# Mutating an antibody Fv against a DUF4327 protein

The target is a DUF4327 domain-containing protein from Cyanobacteriota, or possibly one domain of it.

Target sequence: MSQQVIQPMVKFQRQVHSLVTSDIIKPTDSIWKIALLYGDEWPYWKQQLLEFDFSMQDPVSELIAVEAWDEE

Starting heavy and light chains, each numbered sequentially: VH: QVQLVESGGNVVQPGRSLRLSCTASGFTFSNYFMHWVRQAPDKGLEWVAIIEQDGDFTFYADSVKGRFTISRDNSKDTLYLQMNSLRAEDTAVYYCAKFGYGDDGLLYMDVWGQGTTVTVSS VL: DIQMTQSPSTLSASVGDRVTITCRASQSIYNFLAWYQQKPGKAPKLLIYKASSLESGVPSRFSGSGSGTEFTLTISGLQPDDFATYYCQQIRDGFTFGQGTKVEIK

Computed backbone of the complex, before any changes:
């Protein structure tokens, strides 16, 4: 009955995971390569990732491995 | 009017350096990935380099890696290509290009400059 | 490296013809493919992105299709303004262009 609220980072992570399982990007690709797929939304997601202490050179696999998106 | 204008092409000897510029107007330059693409005489297009919106990341074709440096100055709406250790095979028209956004946020080169010519010969 | 092979290298056609240009990738690029038109002495112009999406302002006689490793650009009702060289480009891994297809008006 209550609707589930999906956090933006959970939705973003699921999208990235889908890109990996579809072989569109590799888990070893650097995170900044995702920007090629997010267009004008990328500055927002980049800022969020930086606030969670990601480096844009980190592999996508580290983004996918996050189990809970805690406050920074 | 979205526009890109390249400059700095010249005739130079092998081993010398050259710096290209690309001035952008008509869009918010800092929102977009930028590229250099070149075309040698009677040849096809060859991608050269890409730079991220803030300049945090650059990536190069193997043929220019270690010799060329892409950079940008967002306060001047200008893209640069520093070309060192120039070789005869670097002779080409050099285009700058803007990645644009499609319906799904995918990026393609939607705006190109008219090109600037670099000739490397003795 | 993902290699892009276009065929034919050159084609001749008459105004009004339907022409088809093909592009083959050495490995799957999903739909990460664009088509560009380049006229002599001019910069390339984007026609098609995401394999089949028409760029704004491009005439509807241009269409793209395909996914994976095989892609086509079709020009329905060729016009004099369409004589040019056409390039495909993949952006799945790197940014490789095909070698080009020159379309000559008969």

Nothing here is tested at the bench: all structures and effects on binding are computed.

## 1. Heavy 31 and 101, light 30 and 92

Problem: With the starting design as the reference, how does a mutant carrying heavy p.Asn31Lys/p.Tyr101His and light p.Tyr30His/p.Arg92Tyr fare?

Solution: It outperforms the reference in silico and replaces it, so all four mutations carry forward. Light Arg92 sits close to target Lys26 and Lys33. Tyrosine removes that like charge, packs against target Ile24 and hydrogen-bonds to its backbone. Light His30 adds a hydrogen bond to the target Asp23 backbone. Heavy Lys31 reaches target Asp40, while heavy His101 only grazes it. Relief of repulsion may help, but no single mutation can be credited.

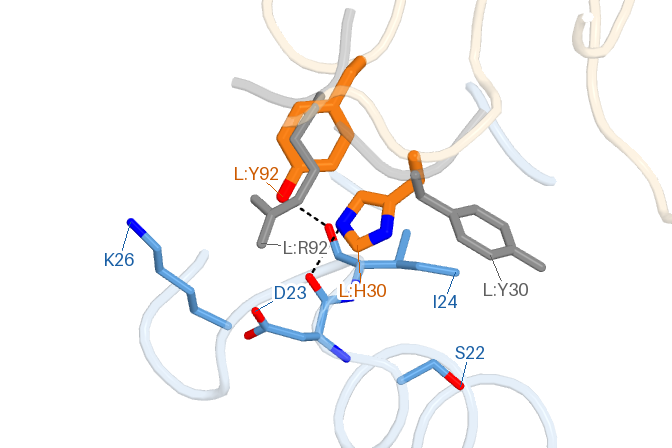
Light p.Arg92Tyr/p.Tyr30His near target Asp23, Ile24 and Lys26, with old side chains gray, new ones orange and target residues blue. Each close-up shows one of several predicted models, with close polar atoms joined by dashes; only those that persist from model to model count as bonds in the text.

## 2. Heavy 54

Problem: What follows from heavy p.Asp54Thr, which removes a negative charge from CDR-H2?

Solution: The mutant is predicted to bind more weakly, and the reference stays. Heavy Asp54 forms a salt bridge with target Lys46, which neutral threonine cannot do. That loss is a plausible cause, although the mutant cannot be placed reliably on the target.

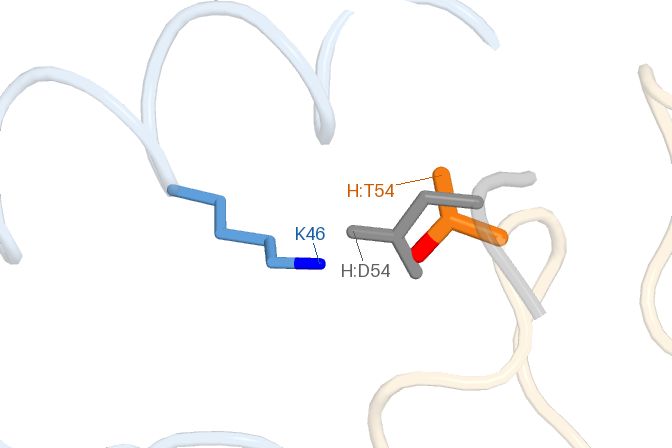
Heavy p.Asp54Thr beside target Lys46.

## 3. Heavy 32

Problem: How does heavy p.Tyr32Lys, trading a ring for a positive charge in CDR-H1, affect the design?

Solution: Predicted binding is much tighter, and this mutant becomes the reference. The tyrosine hardly reaches Asp40, in a target loop, whereas lysine lies against it and forms a salt bridge. Pairing that acid with a flexible, positive side chain probably explains the gain.

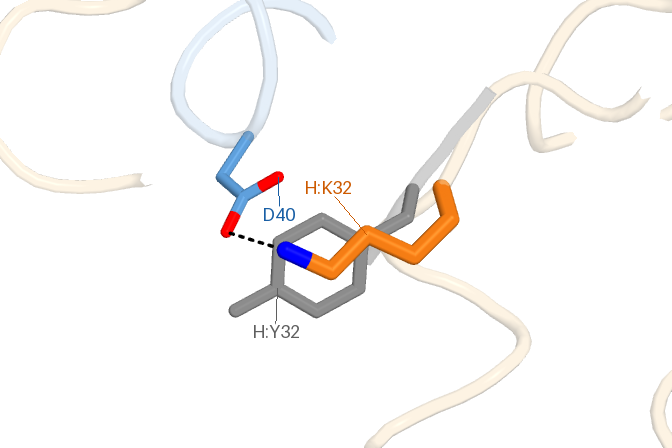
Heavy p.Tyr32Lys beside target Asp40.

## 4. Heavy 33, 50 and 57, light 93

Problem: What happens with heavy p.Phe33Tyr/p.Ile50Asn/p.Phe57Tyr and light p.Asp93Glu together?

Solution: This combination underperforms badly in silico and is dropped. Heavy Phe33 rests against target Trp32, Ala35, Leu36, Gly39 and Trp42. Tyrosine gains a hydrogen bond to the Ala35 backbone but keeps only the packing on Ala35 and Leu36. Heavy Glu52 also loses packing against target Trp42 and Lys46, while the other mutated positions change little in their contacts. The hydroxyl may fit this largely nonpolar patch poorly, but its effect is not isolated.

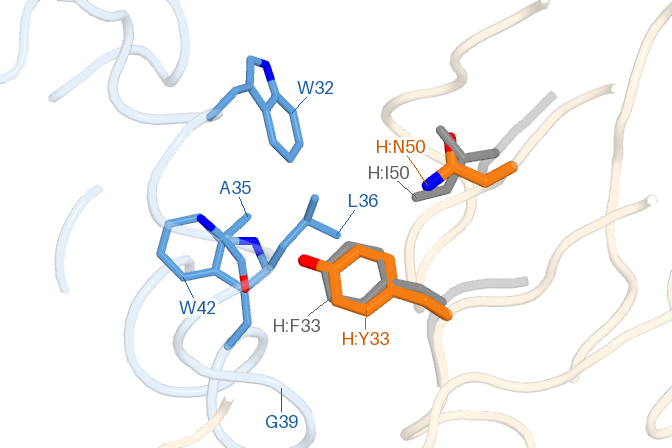
Heavy p.Phe33Tyr/p.Ile50Asn with target Trp32, Ala35, Leu36, Gly39 and Trp42.

## 5. Light 92

Problem: What is the effect of light p.Tyr92Phe, which removes a hydroxyl from CDR-L3?

Solution: The mutant performs about as well as the reference in silico and is not adopted. Phenylalanine still lies against target Ile24, but the hydrogen bonds to the Ile24 backbone and to target Lys33 disappear, as does heavy Lys31's contact with target Asp40. The ring appears sufficient here without those bonds.

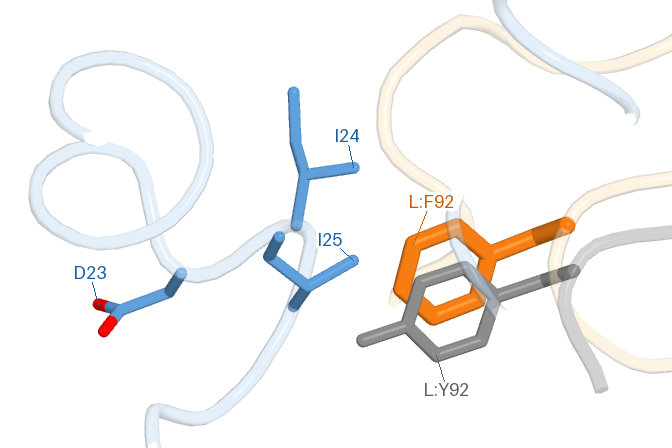
Light p.Tyr92Phe near target Asp23, Ile24 and Ile25.

## 6. Heavy 107

Problem: How does the design respond to heavy p.Leu107Lys, placing a charge in CDR-H3?

Solution: It is predicted to bind more tightly, making this mutant the new reference. Heavy Leu107 touches target Leu36, while the lysine has no lasting target contact, and heavy Phe99 now packs against Leu36. The loop may settle differently, but the contacts do not clearly explain the gain.

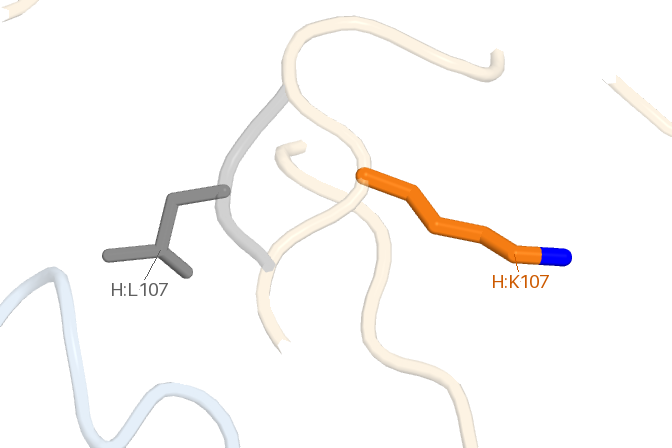
Heavy p.Leu107Lys, with the old binder laid onto the new pose and no target residue near enough to draw.

## 7. Heavy 53 and 101, light 30 and 92

Problem: Where does combining heavy p.Gln53Phe/p.His101Lys with light p.His30Met/p.Tyr92Gln lead?

Solution: Much weaker binding is predicted, so the reference is kept. In the reference, heavy Gln53 hydrogen-bonds to the target Gly39 backbone, heavy His101 touches target Asp40, and light His30 and Tyr92 hold target Asp23 and Ile24. Disturbing both target loops at once may be too much. With no dependable pose for the mutant, blame cannot be assigned.

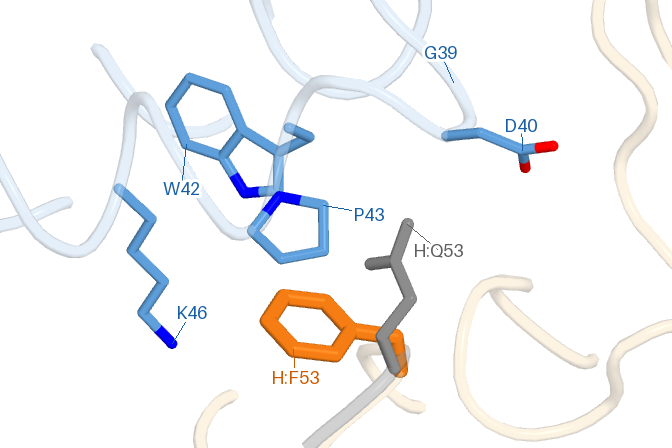
Heavy p.Gln53Phe near target Gly39, Asp40, Trp42 and Pro43.

## 8. Heavy 31, 32 and 57, light 93

Problem: What do heavy p.Lys31Arg/p.Lys32Tyr/p.Phe57Tyr and light p.Asp93Glu do together?

Solution: The mutant falls far short of the reference in silico and is set aside. Two salt bridges appear, from heavy Arg31 to target Asp40 and from light Glu93 to target Lys33. However, the bridge from heavy Lys32 to Asp40 goes, along with heavy His101's contact there. Salt bridges seem not to be interchangeable, perhaps because their placement matters.

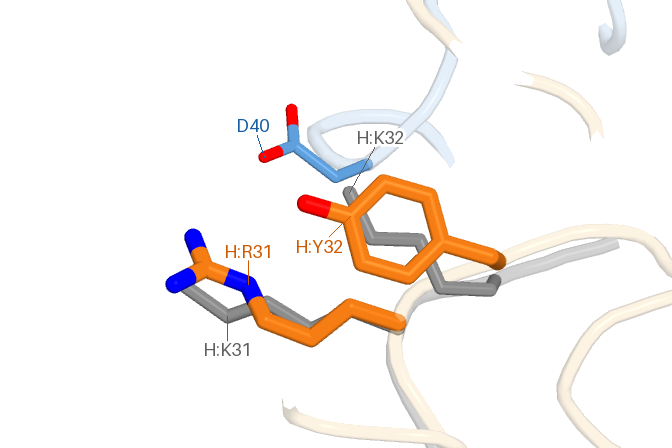
Heavy p.Lys31Arg/p.Lys32Tyr beside target Asp40.

## 9. Light 32

Problem: What does light p.Phe32Pro do in CDR-L1?

Solution: It underperforms in silico, leaving the reference in place. Light Phe32 spans target Ile24 and Leu37, and proline holds neither. Light His30 also loses its packing on Ile24, and light Tyr92 its hydrogen bond to that residue's backbone. The phenyl ring probably both covers this hydrophobic spot and supports its neighbors, and proline may also strain the loop.

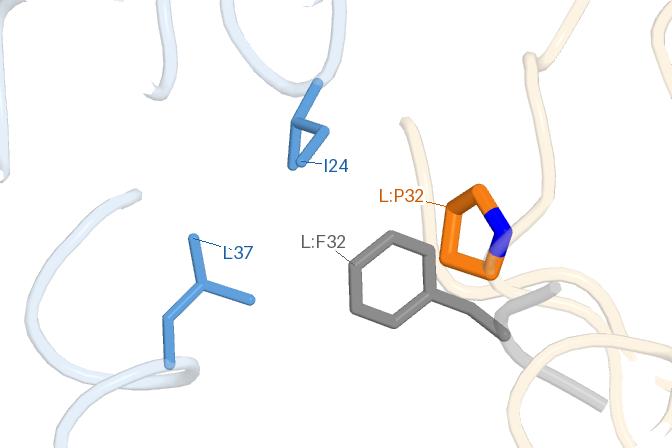
Light p.Phe32Pro with target Ile24 and Leu37.

## 10. Heavy 99 and 101, light 32 and 93

Problem: How do heavy p.Phe99Leu/p.His101Lys and light p.Phe32Asp/p.Asp93Thr compare with the reference?

Solution: Together they are predicted to bind far more weakly, and none is kept. Heavy Leu99 still meets target Leu36, heavy Lys101 trades target Asp40 for a salt bridge with target Glu41, and light Thr93 hydrogen-bonds to target Lys33. Light Asp32, however, leaves target Ile24 and Leu37, and its neighbors lose the same contacts as with proline. An acid facing a hydrophobic spot is a likely contributor, though it is not tested alone.

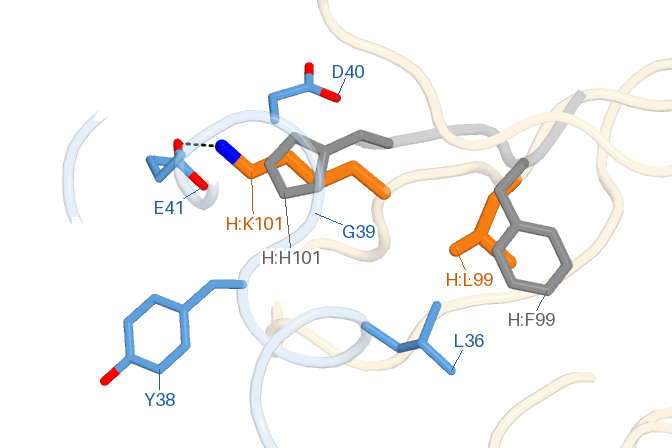
Heavy p.His101Lys/p.Phe99Leu near target Leu36, Asp40 and Glu41.

## 11. Heavy 53

Problem: What comes of heavy p.Gln53Asn, which shortens a CDR-H2 amide side chain by one carbon?

Solution: The mutant underperforms by a wide margin in silico and is discarded. Glutamine hydrogen-bonds to the target Gly39 backbone and rests on target Pro43, whereas asparagine only brushes target Trp42 and Pro43. Heavy Lys32, Phe33 and Glu52 each lose some packing too. New hydrogen bonds from heavy His101 to the target Leu36 and Gly39 backbones do not compensate. Reach appears to matter as well as the amide.

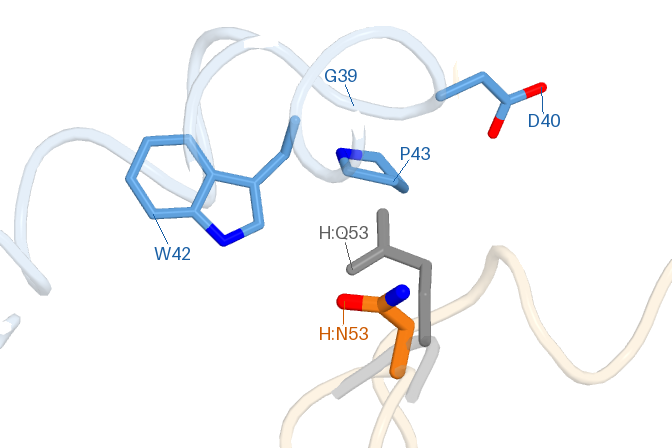
Heavy p.Gln53Asn near target Gly39, Trp42 and Pro43.

## 12. Heavy 57

Problem: What does heavy p.Phe57Tyr, in CDR-H2, do by itself?

Solution: Predicted binding is essentially unchanged, and the reference keeps its phenylalanine. Either ring lies against target Trp32, so the hydroxyl seems tolerated. This mutation is therefore unlikely to account, alone, for the losses in mutants 4 and 8.

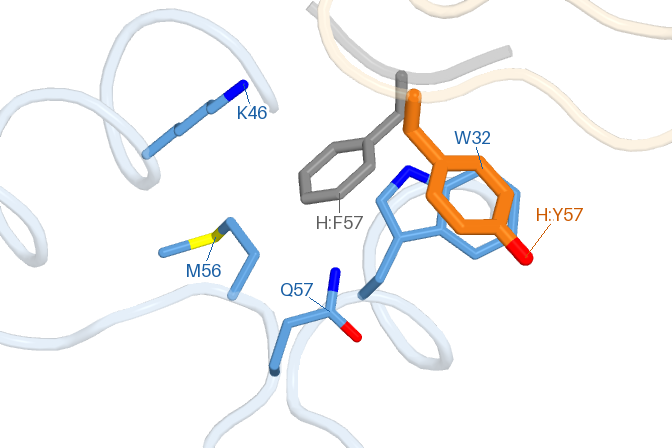
Heavy p.Phe57Tyr near target Trp32, Lys46, Met56 and Gln57.

## 13. Heavy 33

Problem: How does heavy p.Phe33Leu, an aromatic-to-aliphatic swap in CDR-H1, turn out?

Solution: Weaker binding is predicted, and the mutation is not retained. Leucine keeps target Leu36 but gives up target Trp32, Ala35, Gly39 and Trp42. Hydrophobicity alone seems insufficient. Since tyrosine also covers less in mutant 4, this patch appears to suit a broad ring with no polar tip.

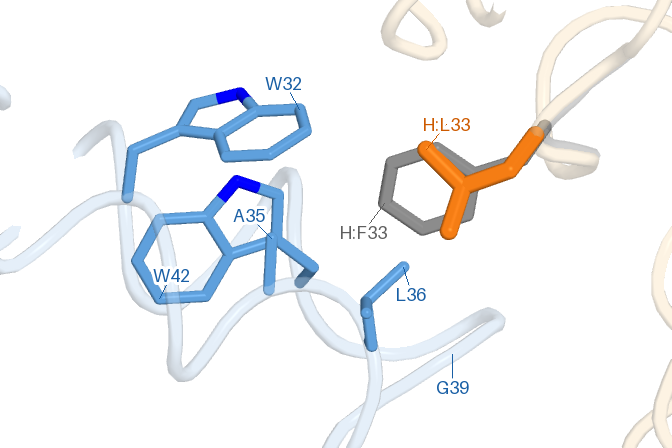
Heavy p.Phe33Leu with target Trp32, Ala35, Leu36, Gly39 and Trp42.

## 14. Heavy 53, 57 and 106, light 92

Problem: What results from heavy p.Gln53Leu/p.Phe57Tyr/p.Leu106Trp with light p.Tyr92Asn?

Solution: In silico the mutant greatly underperforms the reference, which stands. Its position on the target is uncertain, so we can reason only from the old contacts. Heavy Leu53 cannot make glutamine's hydrogen bond to target Gly39, light Asn92 lacks a ring to cover target Ile24, and heavy Trp106 adds bulk where leucine meets target Leu36. Any of these could contribute.

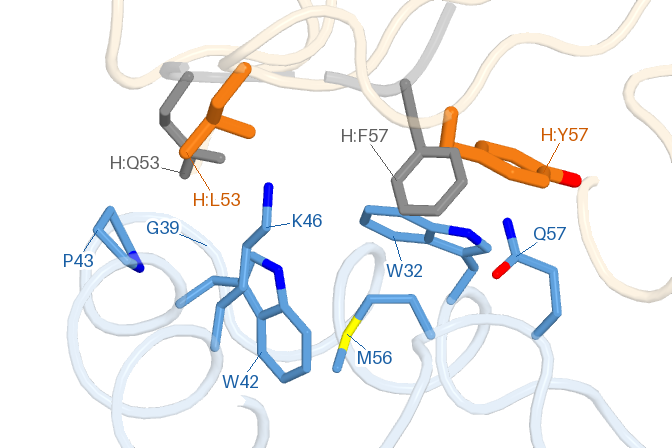
Heavy p.Gln53Leu/p.Phe57Tyr near target Trp32, Gly39, Trp42 and Pro43.

## 15. Heavy 32

Problem: What happens when heavy p.Lys32Tyr alone restores the starting residue in CDR-H1?

Solution: The reverted design is predicted to bind much more weakly, so lysine stays. Tyrosine does touch target Asp40 here, but cannot form the salt bridge. Heavy Phe33 also loses target Gly39, and heavy His101 loses Asp40. This mirrors mutant 3, points to the charge as the useful feature, and could explain much of mutant 8's decline.

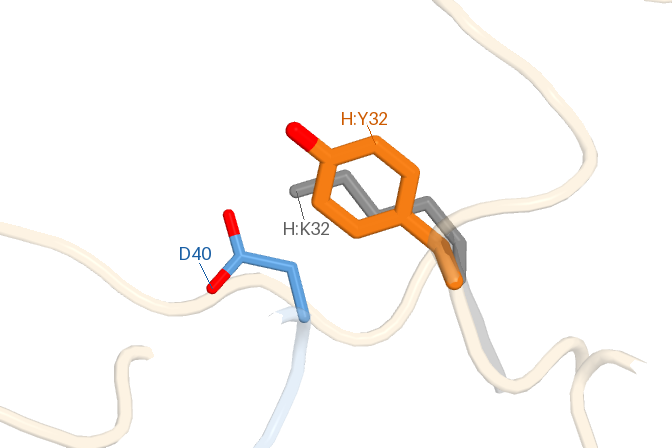
Heavy p.Lys32Tyr beside target Asp40.

## 16. Light 30

Problem: What changes with light p.His30Asn, replacing a CDR-L1 ring with a small amide?

Solution: This mutant underperforms in silico and is passed over. Asparagine preserves the hydrogen bond to the target Asp23 backbone but no longer packs against target Ile24, and light Tyr92 loses its bond to the Ile24 backbone. Heavy His101 shifts from target Asp40 to Leu37 and Tyr38. Histidine's advantage may be that it can hydrogen-bond and pack at once.

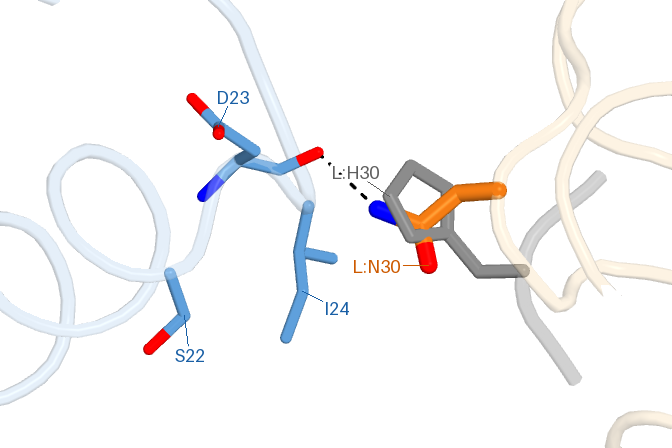
Light p.His30Asn near target Ser22, Asp23 and Ile24.

## 17. Light 32

Problem: How does the larger ring of light p.Phe32Trp fare in CDR-L1?

Solution: It is predicted to bind more weakly than the reference and is not taken up. Tryptophan keeps target Ile24 and Leu37 and adds target Lys33, while heavy Glu52 loses its contact with target Trp32. The extra bulk may nudge the whole Fv, though the contacts leave the cause unclear.

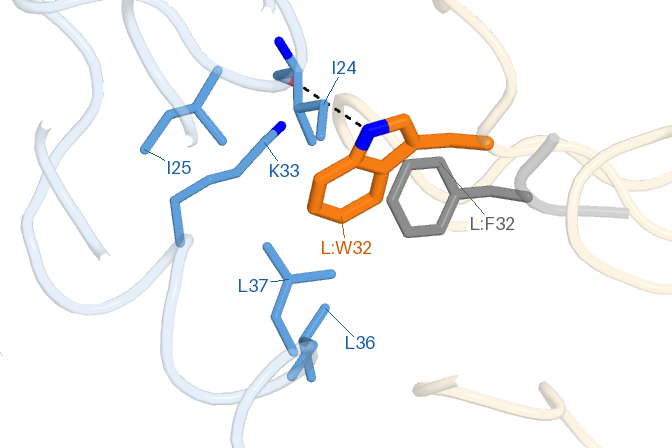
Light p.Phe32Trp near target Ile24, Lys33 and Leu37.

## What the predictions favor

The best design is mutant 6, carrying heavy p.Asn31Lys/p.Tyr32Lys/p.Tyr101His/p.Leu107Lys and light p.Tyr30His/p.Arg92Tyr. It far outperforms the starting design in silico, and its interface is modelled with confidence.

Final sequences: VH: QVQLVESGGNVVQPGRSLRLSCTASGFTFSKKFMHWVRQAPDKGLEWVAIIEQDGDFTFYADSVKGRFTISRDNSKDTLYLQMNSLRAEDTAVYYCAKFGHGDDGLKYMDVWGQGTTVTVSS VL: DIQMTQSPSTLSASVGDRVTITCRASQSIHNFLAWYQQKPGKAPKLLIYKASSLESGVPSRFSGSGSGTEFTLTISGLQPDDFATYYCQQIYDGFTFGQGTKVEIK

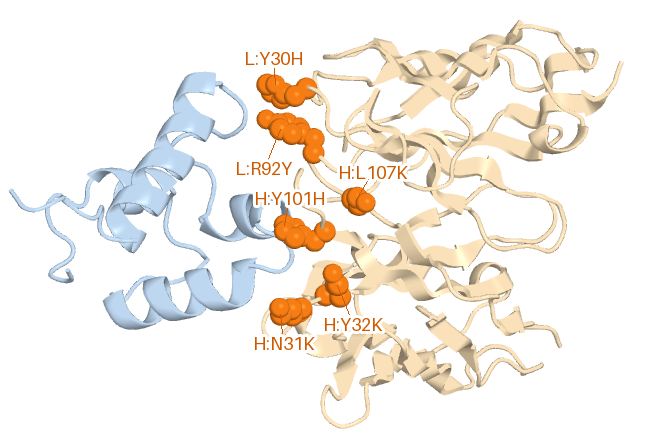
The whole final complex, with the target pale blue, the binder pale orange and side chains that differ from the start as orange spheres.

The predictions favor charge pairing at two sites. Target Asp40 wants lysine at heavy 32, the best-supported gain, with heavy Lys31 and His101 alongside. Target Lys46 pairs with heavy Glu52, Asp54 and Asp56, of which only Asp54 is tested. Nearby, heavy 53 needs glutamine's length and amide to reach the target Gly39 backbone.

The target's helical surface around Trp32 and Leu36 favors phenylalanine at heavy 33 and accepts phenylalanine or tyrosine at heavy 57. Heavy Phe99, heavy Leu106 and light Phe95 also cover Leu36, while heavy 107 does better as lysine than leucine, for unclear reasons. Around target Ile24, the models prefer rings: histidine at light 30, phenylalanine at light 32, and tyrosine or phenylalanine at light 92.

The predictions argue against removing the charge at heavy 32 or 54, shortening heavy 53, shrinking heavy 33 or light 30, and making light 32 smaller or larger. They also caution against trading established packing for new polar contacts, since several mutants gain hydrogen bonds or salt bridges and still underperform in silico.